# Shaping an antibody against a TrmB N-terminal domain protein

The starting design is an antibody Fv, a paired heavy and light variable domain, modelled against a transcription regulator TrmB N-terminal domain-containing protein from Nitrososphaerota. All structures and binding effects here are predicted by computer, not measured in a laboratory.

Target sequence: MVSLHEVEDIMVSELNVSKEEVKIYILLLNKGKMSKTEIVYEIGLDIQVLEKAVTGLIEKGTCIEIYGKYEALNPRFAITNMYKMMCYTNNLEVKRNKTVDQLATLLEKPYEDARTK

Starting design: VH: EVQLQESGPSLVKPSQTLSLTCSVTGDSVTSRRWSWIRKFPGNKLEYMGYINYDGTTGYHPSLKSRISITRDTSKNQHYLQLSSVTTEDTATYYCANGLGDYWGEGTLVTVSA VL: DIVLTQSPATLSVTPGDSVSLSCRASQSVGEHLHWYQQKSHESPRLLIKYATTLESGIPSRFSGSGSGTDFTLSINSVETEDFGMYFCQQVSLEIPTFGGGTKLEIK

Predicted complex (target, then binder):
Amino acid sequence: MVSLHEVEDIMVSELNVSKEEVKIYILLLNKGKMSKTEIVYEIGLDIQVLEKAVTGLIEKGTCIEIYGKYEALNPRFAITNMYKMMCYTNNLEVKRNKTVDQLATLLEKPYEDARTK
Amino acid sequence: EVQLQESGPSLVKPSQTLSLTCSVTGDSVTSRRWSWIRKFPGNKLEYMGYINYDGTTGYHPSLKSRISITRDTSKNQHYLQLSSVTTEDTATYYCANGLGDYWGEGTLVTVSA
Amino acid sequence: DIVLTQSPATLSVTPGDSVSLSCRASQSVGEHLHWYQQKSHESPRLLIKYATTLESGIPSRFSGSGSGTDFTLSINSVETEDFGMYFCQQVSLEIPTFGGGTKLEIK
Repeated sequence: MVSLHEVEDIMVSELNVSKEEVKIYILLLNKGKMSKTEIVYEIGLDIQVLEKAVTGLIEKGTCIEIYGKYEALNPRFAITNMYKMMCYTNNLEVKRNKTVDQLATLLEKPYEDARTK
Repeated sequence: EVQLQESGPSLVKPSQTLSLTCSVTGDSVTSRRWSWIRKFPGNKLEYMGYINYDGTTGYHPSLKSRISITRDTSKNQHYLQLSSVTTEDTATYYCANGLGDYWGEGTLVTVSA
Repeated sequence: DIVLTQSPATLSVTPGDSVSLSCRASQSVGEHLHWYQQKSHESPRLLIKYATTLESGIPSRFSGSGSGTDFTLSINSVETEDFGMYFCQQVSLEIPTFGGGTKLEIK
């Protein structure tokens, strides 16, 4: 069973996403909407690193930007989209993936909790 | 929910090193920027420094020669060390996240002979 | 270094009064200014981020305005729980700095 501690490492290793992309996605998942400035101050990212990472996340269909704020998409979609992009980039067949299912399930509750506040 | 708790000695002698621990629950110490701030007698606040998600640090220029902020990811803690303390370092010490919306309760440290 | 000068140093009011607290920066900080409240024996509490954005959970009687060098925290109809210290903080430079504070006290 994947633990929350392991989530970031597994996403980097299994889904072809950068460490920064993962940290931004998880932050948005837990906090809801955030501006670039808020994300920079909360994580301690360089602004150019942030710009690259959020662009990558949006291209993968994992977060959206509305009026200068960023928001994570539901992990059922976001984790699946990371996996599909990894498969596409590596010429791999998209199949049901147990790790993708476990990650999406694990992240669903924190995602929903942040939205009900 | 992120929670922060400072711990360490309440009394330190001049010339010694002040060592404080911030214990983080509800998040990983590697997920955010963490900061140390102190409040002097007379209600003056000073931002001391930070440790970023990747372990890089930044320090207030006046403290740079005597401050160290480190972390232990297995214990989910980060630490403040301030060397060569004087009575002017007597303050309440806080840890906080990068945005400053989560703060510990603070711990009073008195530097006295 | 960016020096933040808060005025007045002390503001004595009666509950129900509306007040404004000033923070002036020695050079422009754009909108990179936060406001904190600190009551006796409590940790600082973030009220306003980036000059004008109310932090989640903070009563709407608090508001922030200004940009550049001149900033104002307004409290519409002060309540008894509002008495305490108020600090501005610049977050424009790598190392934030705080203003000297304004003490809001009961008249």

Numbering runs sequentially along each chain rather than following an antibody scheme. Antibody residues are labelled heavy or light.

The Fv sits over a target helix carrying T37, E38, Y41 and E42. Heavy CDR-H3 meets target E38 and E42, while the light chain covers target T37, E38 and Y41. Heavy R33, N52 and Y53 gather where the helix gives way to a loop at target G44, and heavy CDR-H1 reaches toward target E8 and K23. Each design is compared with its parent, the best design so far.

## 1. Heavy L99E

With heavy L99E, the complex is predicted to be far less stable. In the parent, this CDR-H3 leucine rests against target E38 and E42, and its backbone hydrogen-bonds to the latter. The variant has no reliable pose, but a carboxylate placed between two glutamates would plausibly be repelled.

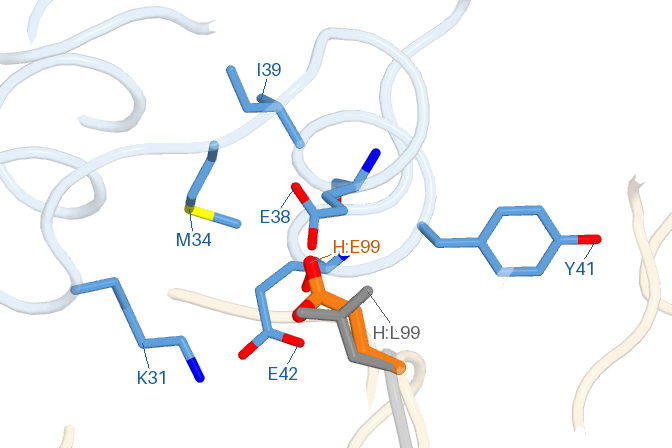
Heavy L99E overlaid on the parent's pose near target E38, Y41 and E42, with the old side chain gray, the new one orange and target residues blue. Dashes in these pictures mark polar contacts in a single prediction; the discussion ignores those that don't recur across predictions.

## 2. Heavy D27H

The heavy D27H form is predicted to grip the target more tightly, and becomes the parent. The CDR-H1 aspartate has no lasting contact, and histidine only grazes target L4 and N30. Nearby, heavy R32 now lies against target L27 and no longer sits close to the like-charged target K31, while the heavy G98 backbone gains a hydrogen bond to target E42. The benefit may therefore come through the neighbours.

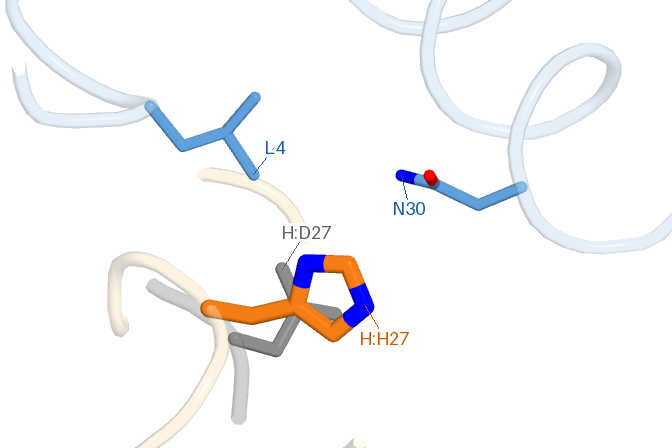
Heavy D27H with target L4 and N30.

## 3. Heavy L99V

Predicted binding strength for heavy L99V is lower than for the parent. Valine still touches target E42, but loses leucine's contact with target E38, and the backbone hydrogen bonds from heavy positions 98 and 99 to target E42 disappear. The shorter, beta-branched side chain seems unable to span both glutamates.

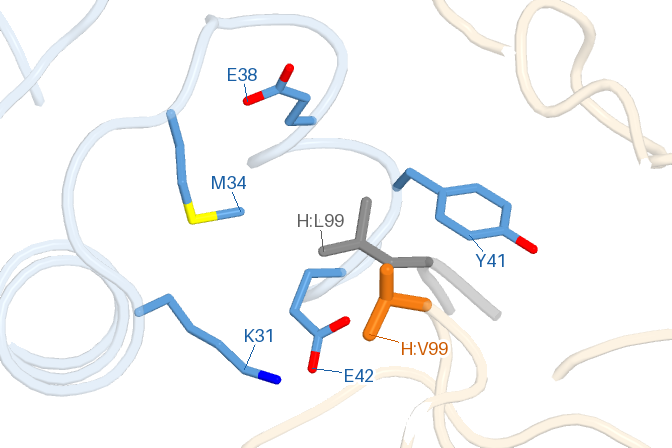
Heavy L99V with target E38, Y41 and E42.

## 4. Heavy S31T

The heavy S31T variant's modelled affinity sinks below the parent's. This CDR-H1 serine hydrogen-bonds to target E8, whereas threonine merely brushes target E8, K23 and I43. Light H32 gains contact with target T37, but heavy G98 loses its bond to target E42. The added methyl group may keep the hydroxyl from lining up with its partner.

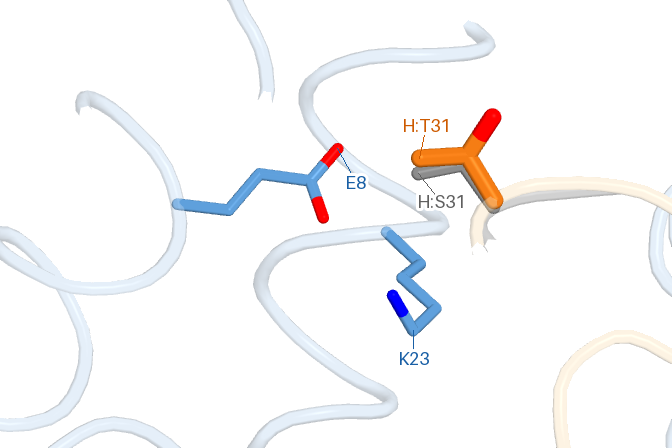
Heavy S31T with target E8 and K23.

## 5. Heavy G98N

For heavy G98N, predicted affinity declines. Asparagine keeps the CDR-H3 glycine's backbone bond to target E42 and adds hydrogen bonds and packing with target Y41. However, heavy R33 leaves target G44, and heavy Y53 loses its hold on target E20. Making room for a side chain apparently costs more elsewhere than it earns locally.

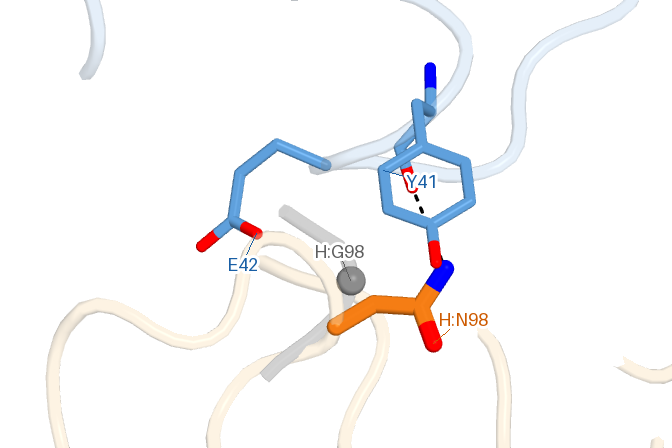
Heavy G98N with target Y41 and E42.

## 6. Heavy R33I

If the binder takes on heavy R33I, its engagement is expected to be severely impaired. This CDR-H1 arginine lies against target G44 and pairs its backbone with those of target E42 and I43. No dependable pose emerges for isoleucine, so the cause is uncertain, though branching close to the backbone could disturb that pairing.

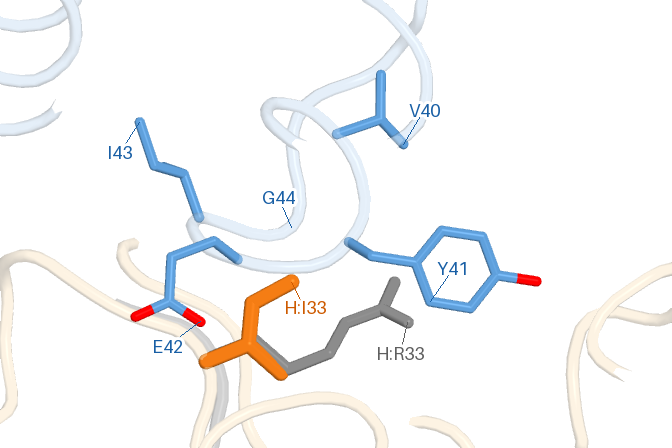
Heavy R33I overlaid on the parent's pose near target E42, I43 and G44.

## 7. Heavy D101H

Assuming the binder acquires heavy D101H, the modelled complex is much less stable. The CDR-H3 aspartate forms a salt bridge with target K31, although it also sits near the like-charged target E42. The variant's placement is too uncertain to read, but the result suggests that the salt bridge outweighs that repulsion.

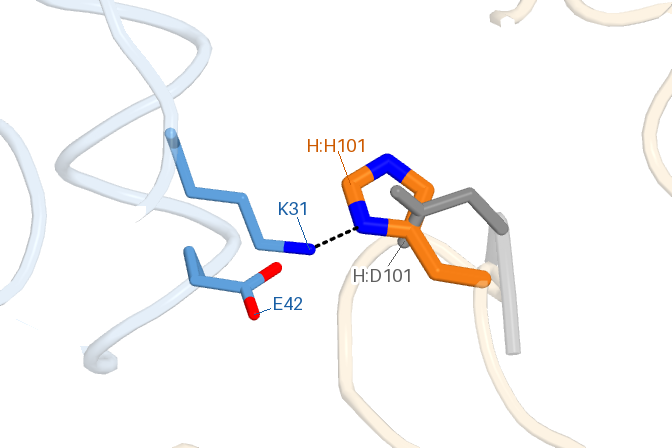
Heavy D101H with target K31 and E42.

## 8. Light Y50F

The light Y50F form grips more tightly in the prediction and is carried forward. The CDR-L2 tyrosine packs against target T37 and E38 with no hydrogen bond to either. Phenylalanine keeps both contacts and adds target Y41. Dropping a hydroxyl that has no target partner may let the ring settle closer to the helix.

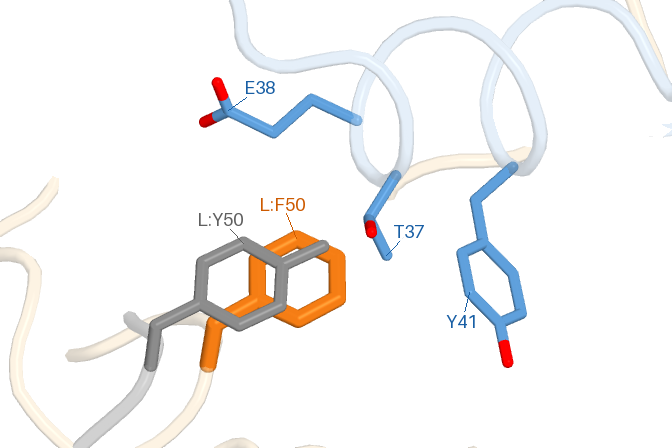
Light Y50F with target T37, E38 and Y41.

## 9. Heavy R32P/R33S

Computed binding strength for heavy R32P/R33S is far lower than for the parent, and the Fv finds no trustworthy pose. Heavy R32 had supplied a salt bridge to target E42 and packing on target L27, and heavy R33 the backbone pairing with target E42 and I43. Proline could distort CDR-H1, and serine offers little to cover target G44, but their effects cannot be separated.

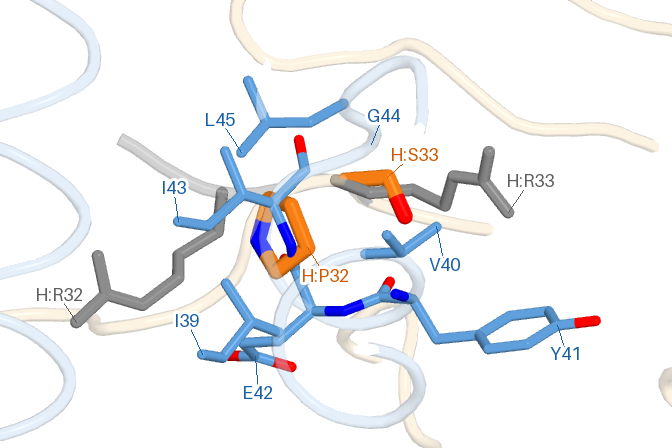
Heavy R32P/R33S overlaid on the parent's pose near target E42, I43 and G44.

## 10. Light F50I

The light F50I variant's predicted affinity stays about level with the parent's. Isoleucine keeps target T37 and E38 but loses Y41, and light V91 loses its backbone bond to that tyrosine. In exchange, heavy L99 and light H34 pack against it and light H32 hydrogen-bonds to it. These shifts seem to cancel, and the parent keeps phenylalanine.

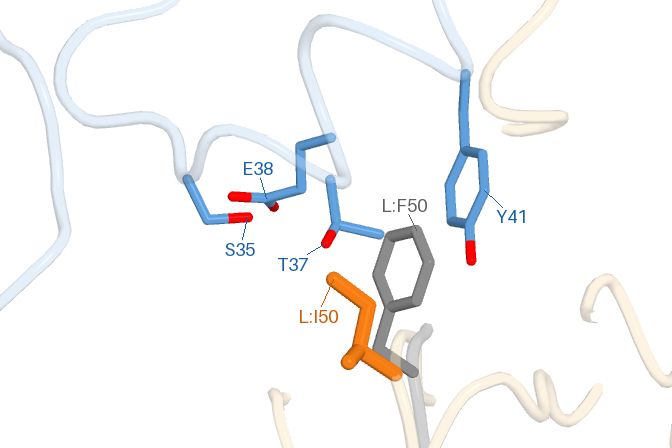
Light F50I with target T37, E38 and Y41.

## 11. Heavy T30D/R32M

For heavy T30D/R32M, predicted affinity improves, and both substitutions enter the parent. Aspartate keeps threonine's backbone bond to target K23 and adds a salt bridge to it, despite lying near target E8. Methionine still packs on target E42, without arginine's salt bridge or its contact with target L27.

Around them in CDR-H1, heavy H27 takes up target L27, heavy S28 bonds to target E8, and heavy S31 bonds to target K23. The loop seems better seated, though neither substitution can be credited alone.

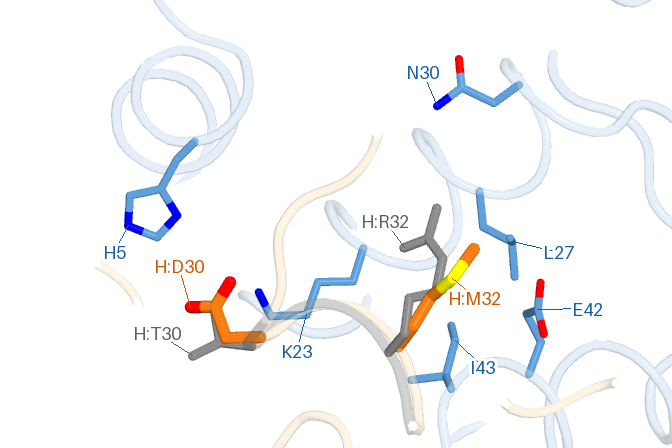
Heavy T30D/R32M with target H5, K23, L27 and E42.

## 12. Heavy M32W

If the binder takes on heavy M32W, its modelled engagement is impaired. Methionine touches target E42, and tryptophan extends that to target L27 and K31. Meanwhile, heavy H27 loses target L27 and heavy S28 loses its bond to target E8. The large ring may displace its own loop's contacts.

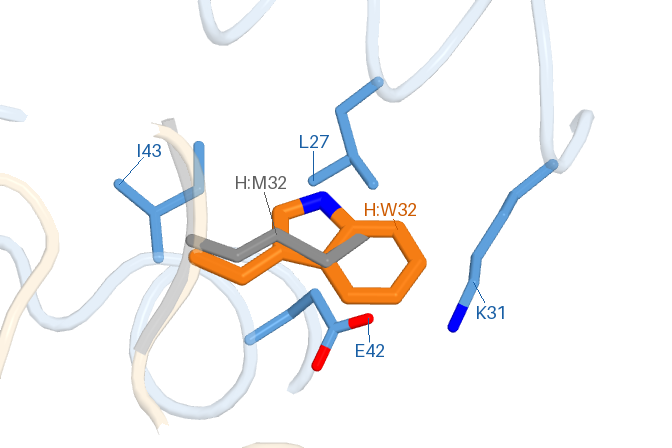
Heavy M32W with target L27, K31 and E42.

## 13. Light F50L

With light F50L, the complex is expected to be less stable. Leucine touches target T37, E38 and Y41, just as phenylalanine does. The losses lie in distant CDR-H1, where heavy H27 leaves target L27, heavy S28 leaves target E8, and heavy D30 loses its salt bridge to target K23. The local contacts do not explain why leucine falls short when isoleucine held level in an earlier parent.

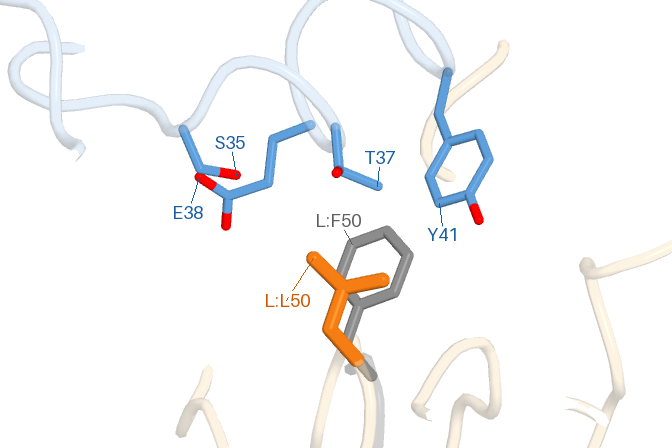
Light F50L with target T37, E38 and Y41.

## 14. Heavy L99Y

The heavy L99Y form is predicted to grip far less tightly. Tyrosine retains leucine's contacts with target E38 and E42 and adds a hydrogen bond to the former. Yet light H32 loses its bond to target Y41, and heavy H27 and S28 lose target L27 and E8. Together with the glutamate and valine results, this suggests a site sensitive to both size and charge.

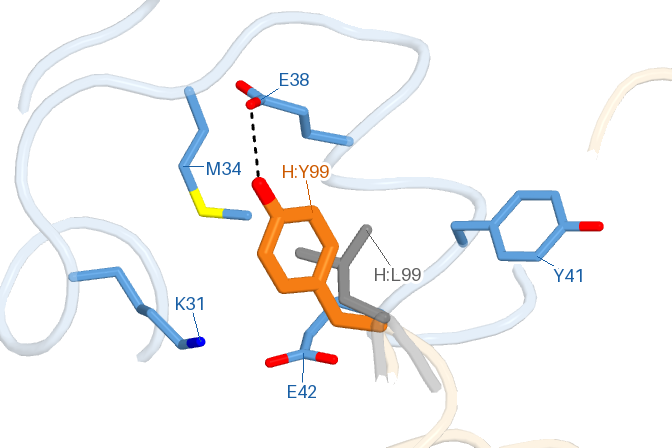
Heavy L99Y with target E38, Y41 and E42.

## 15. Heavy N52T

Binding strength for heavy N52T is computed to be much lower than for the parent. Both side chains at this CDR-H2 position lie against target G44. Heavy R33 gains a hydrogen bond to the backbone of target Y41, while light H32 and V91 lose their bonds to that residue. A shift around the tyrosine may contribute, but the contacts hardly account for so large a drop.

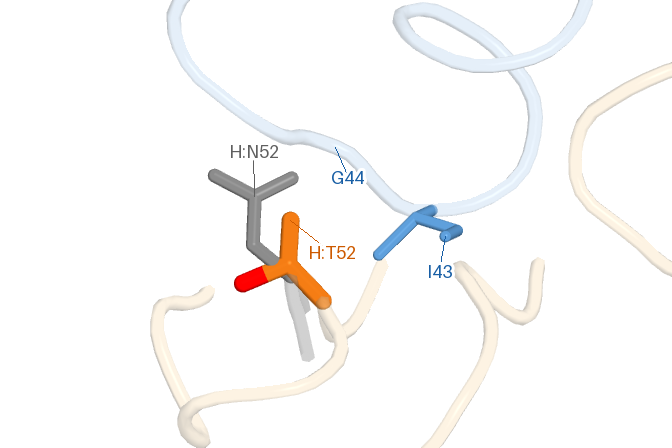
Heavy N52T with target I43 and G44.

## 16. Heavy G98H

The heavy G98H variant's predicted affinity sinks far below the parent's. Glycine only skims target Y41 and E42 in this parent, whereas histidine packs against the tyrosine. New contacts appear at target N30, K31 and E42, but heavy R33 loses target I43 and G44, and heavy Y53 loses its bond to target E20. As with asparagine, a side chain here seems to lever the Fv away from the helix end.

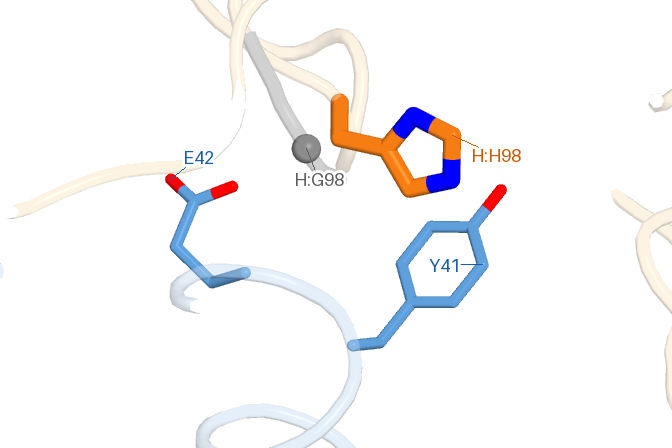
Heavy G98H with target Y41 and E42.

## 17. Light V91G

For light V91G, modelled affinity improves, and the substitution is kept. Glycine gives up the CDR-L3 valine's packing on target Y41 but preserves the backbone hydrogen bond. Light H32 and H34 now both pack against that tyrosine, and light H34 also hydrogen-bonds to it. Removing the side chain apparently lets the two histidines close in.

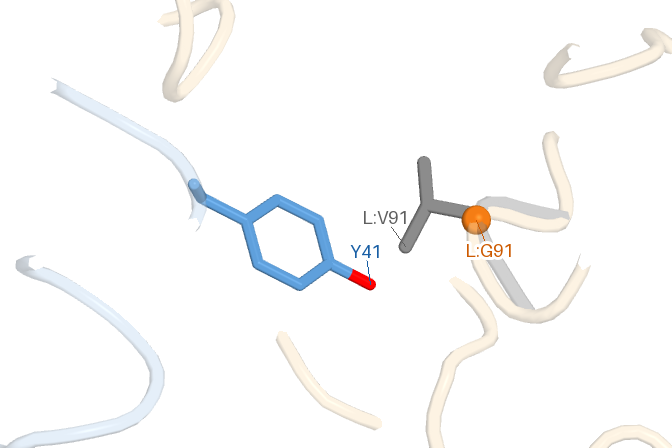
Light V91G with target Y41.

## What this target wants from a binder

The best design combines heavy D27H/T30D/R32M with light Y50F/V91G. It is predicted to bind far better than the start, and its interface is modelled with confidence.

Final design: VH: EVQLQESGPSLVKPSQTLSLTCSVTGHSVDSMRWSWIRKFPGNKLEYMGYINYDGTTGYHPSLKSRISITRDTSKNQHYLQLSSVTTEDTATYYCANGLGDYWGEGTLVTVSA VL: DIVLTQSPATLSVTPGDSVSLSCRASQSVGEHLHWYQQKSHESPRLLIKFATTLESGIPSRFSGSGSGTDFTLSINSVETEDFGMYFCQQGSLEIPTFGGGTKLEIK

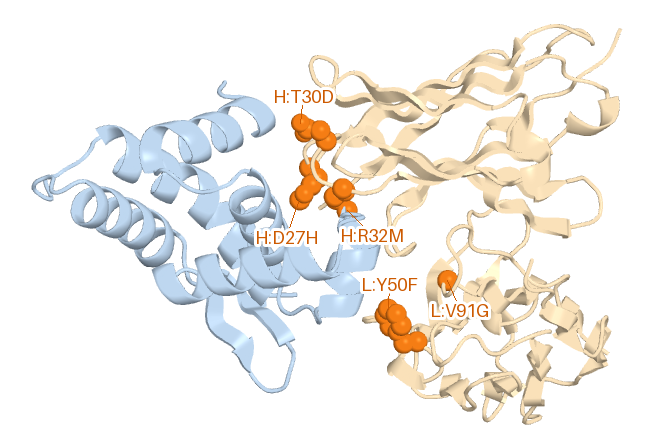
The whole final complex, with the target pale blue, the binder pale orange and side chains that differ from the start as orange spheres.

The predictions favor a close fit around target E38, Y41 and E42. That means leucine at heavy 99, glycine at heavy 98, and glycine at light 91 to leave room for light H32 and H34. Light 50 suits a nonpolar side chain, though not just any: phenylalanine beats tyrosine and leucine, and isoleucine roughly matches it.

At the helix end, they favor keeping heavy R33 and N52 against target G44, with heavy Y53, itself never varied, reaching target E20. Target K31 seems to want the acid at heavy 101. In CDR-H1, the preferred set is histidine at heavy 27, serine at heavy 31 for target E8, and aspartate at heavy 30 for target K23, paired with methionine at heavy 32.

The changes to avoid are an acid, valine or tyrosine at heavy 99, a side chain at heavy 98, tryptophan at heavy 32, and beta-branched replacements at heavy 31, 33 or 52. On this surface, a substitution that gains contacts of its own often lowers predicted affinity when established contacts elsewhere give way.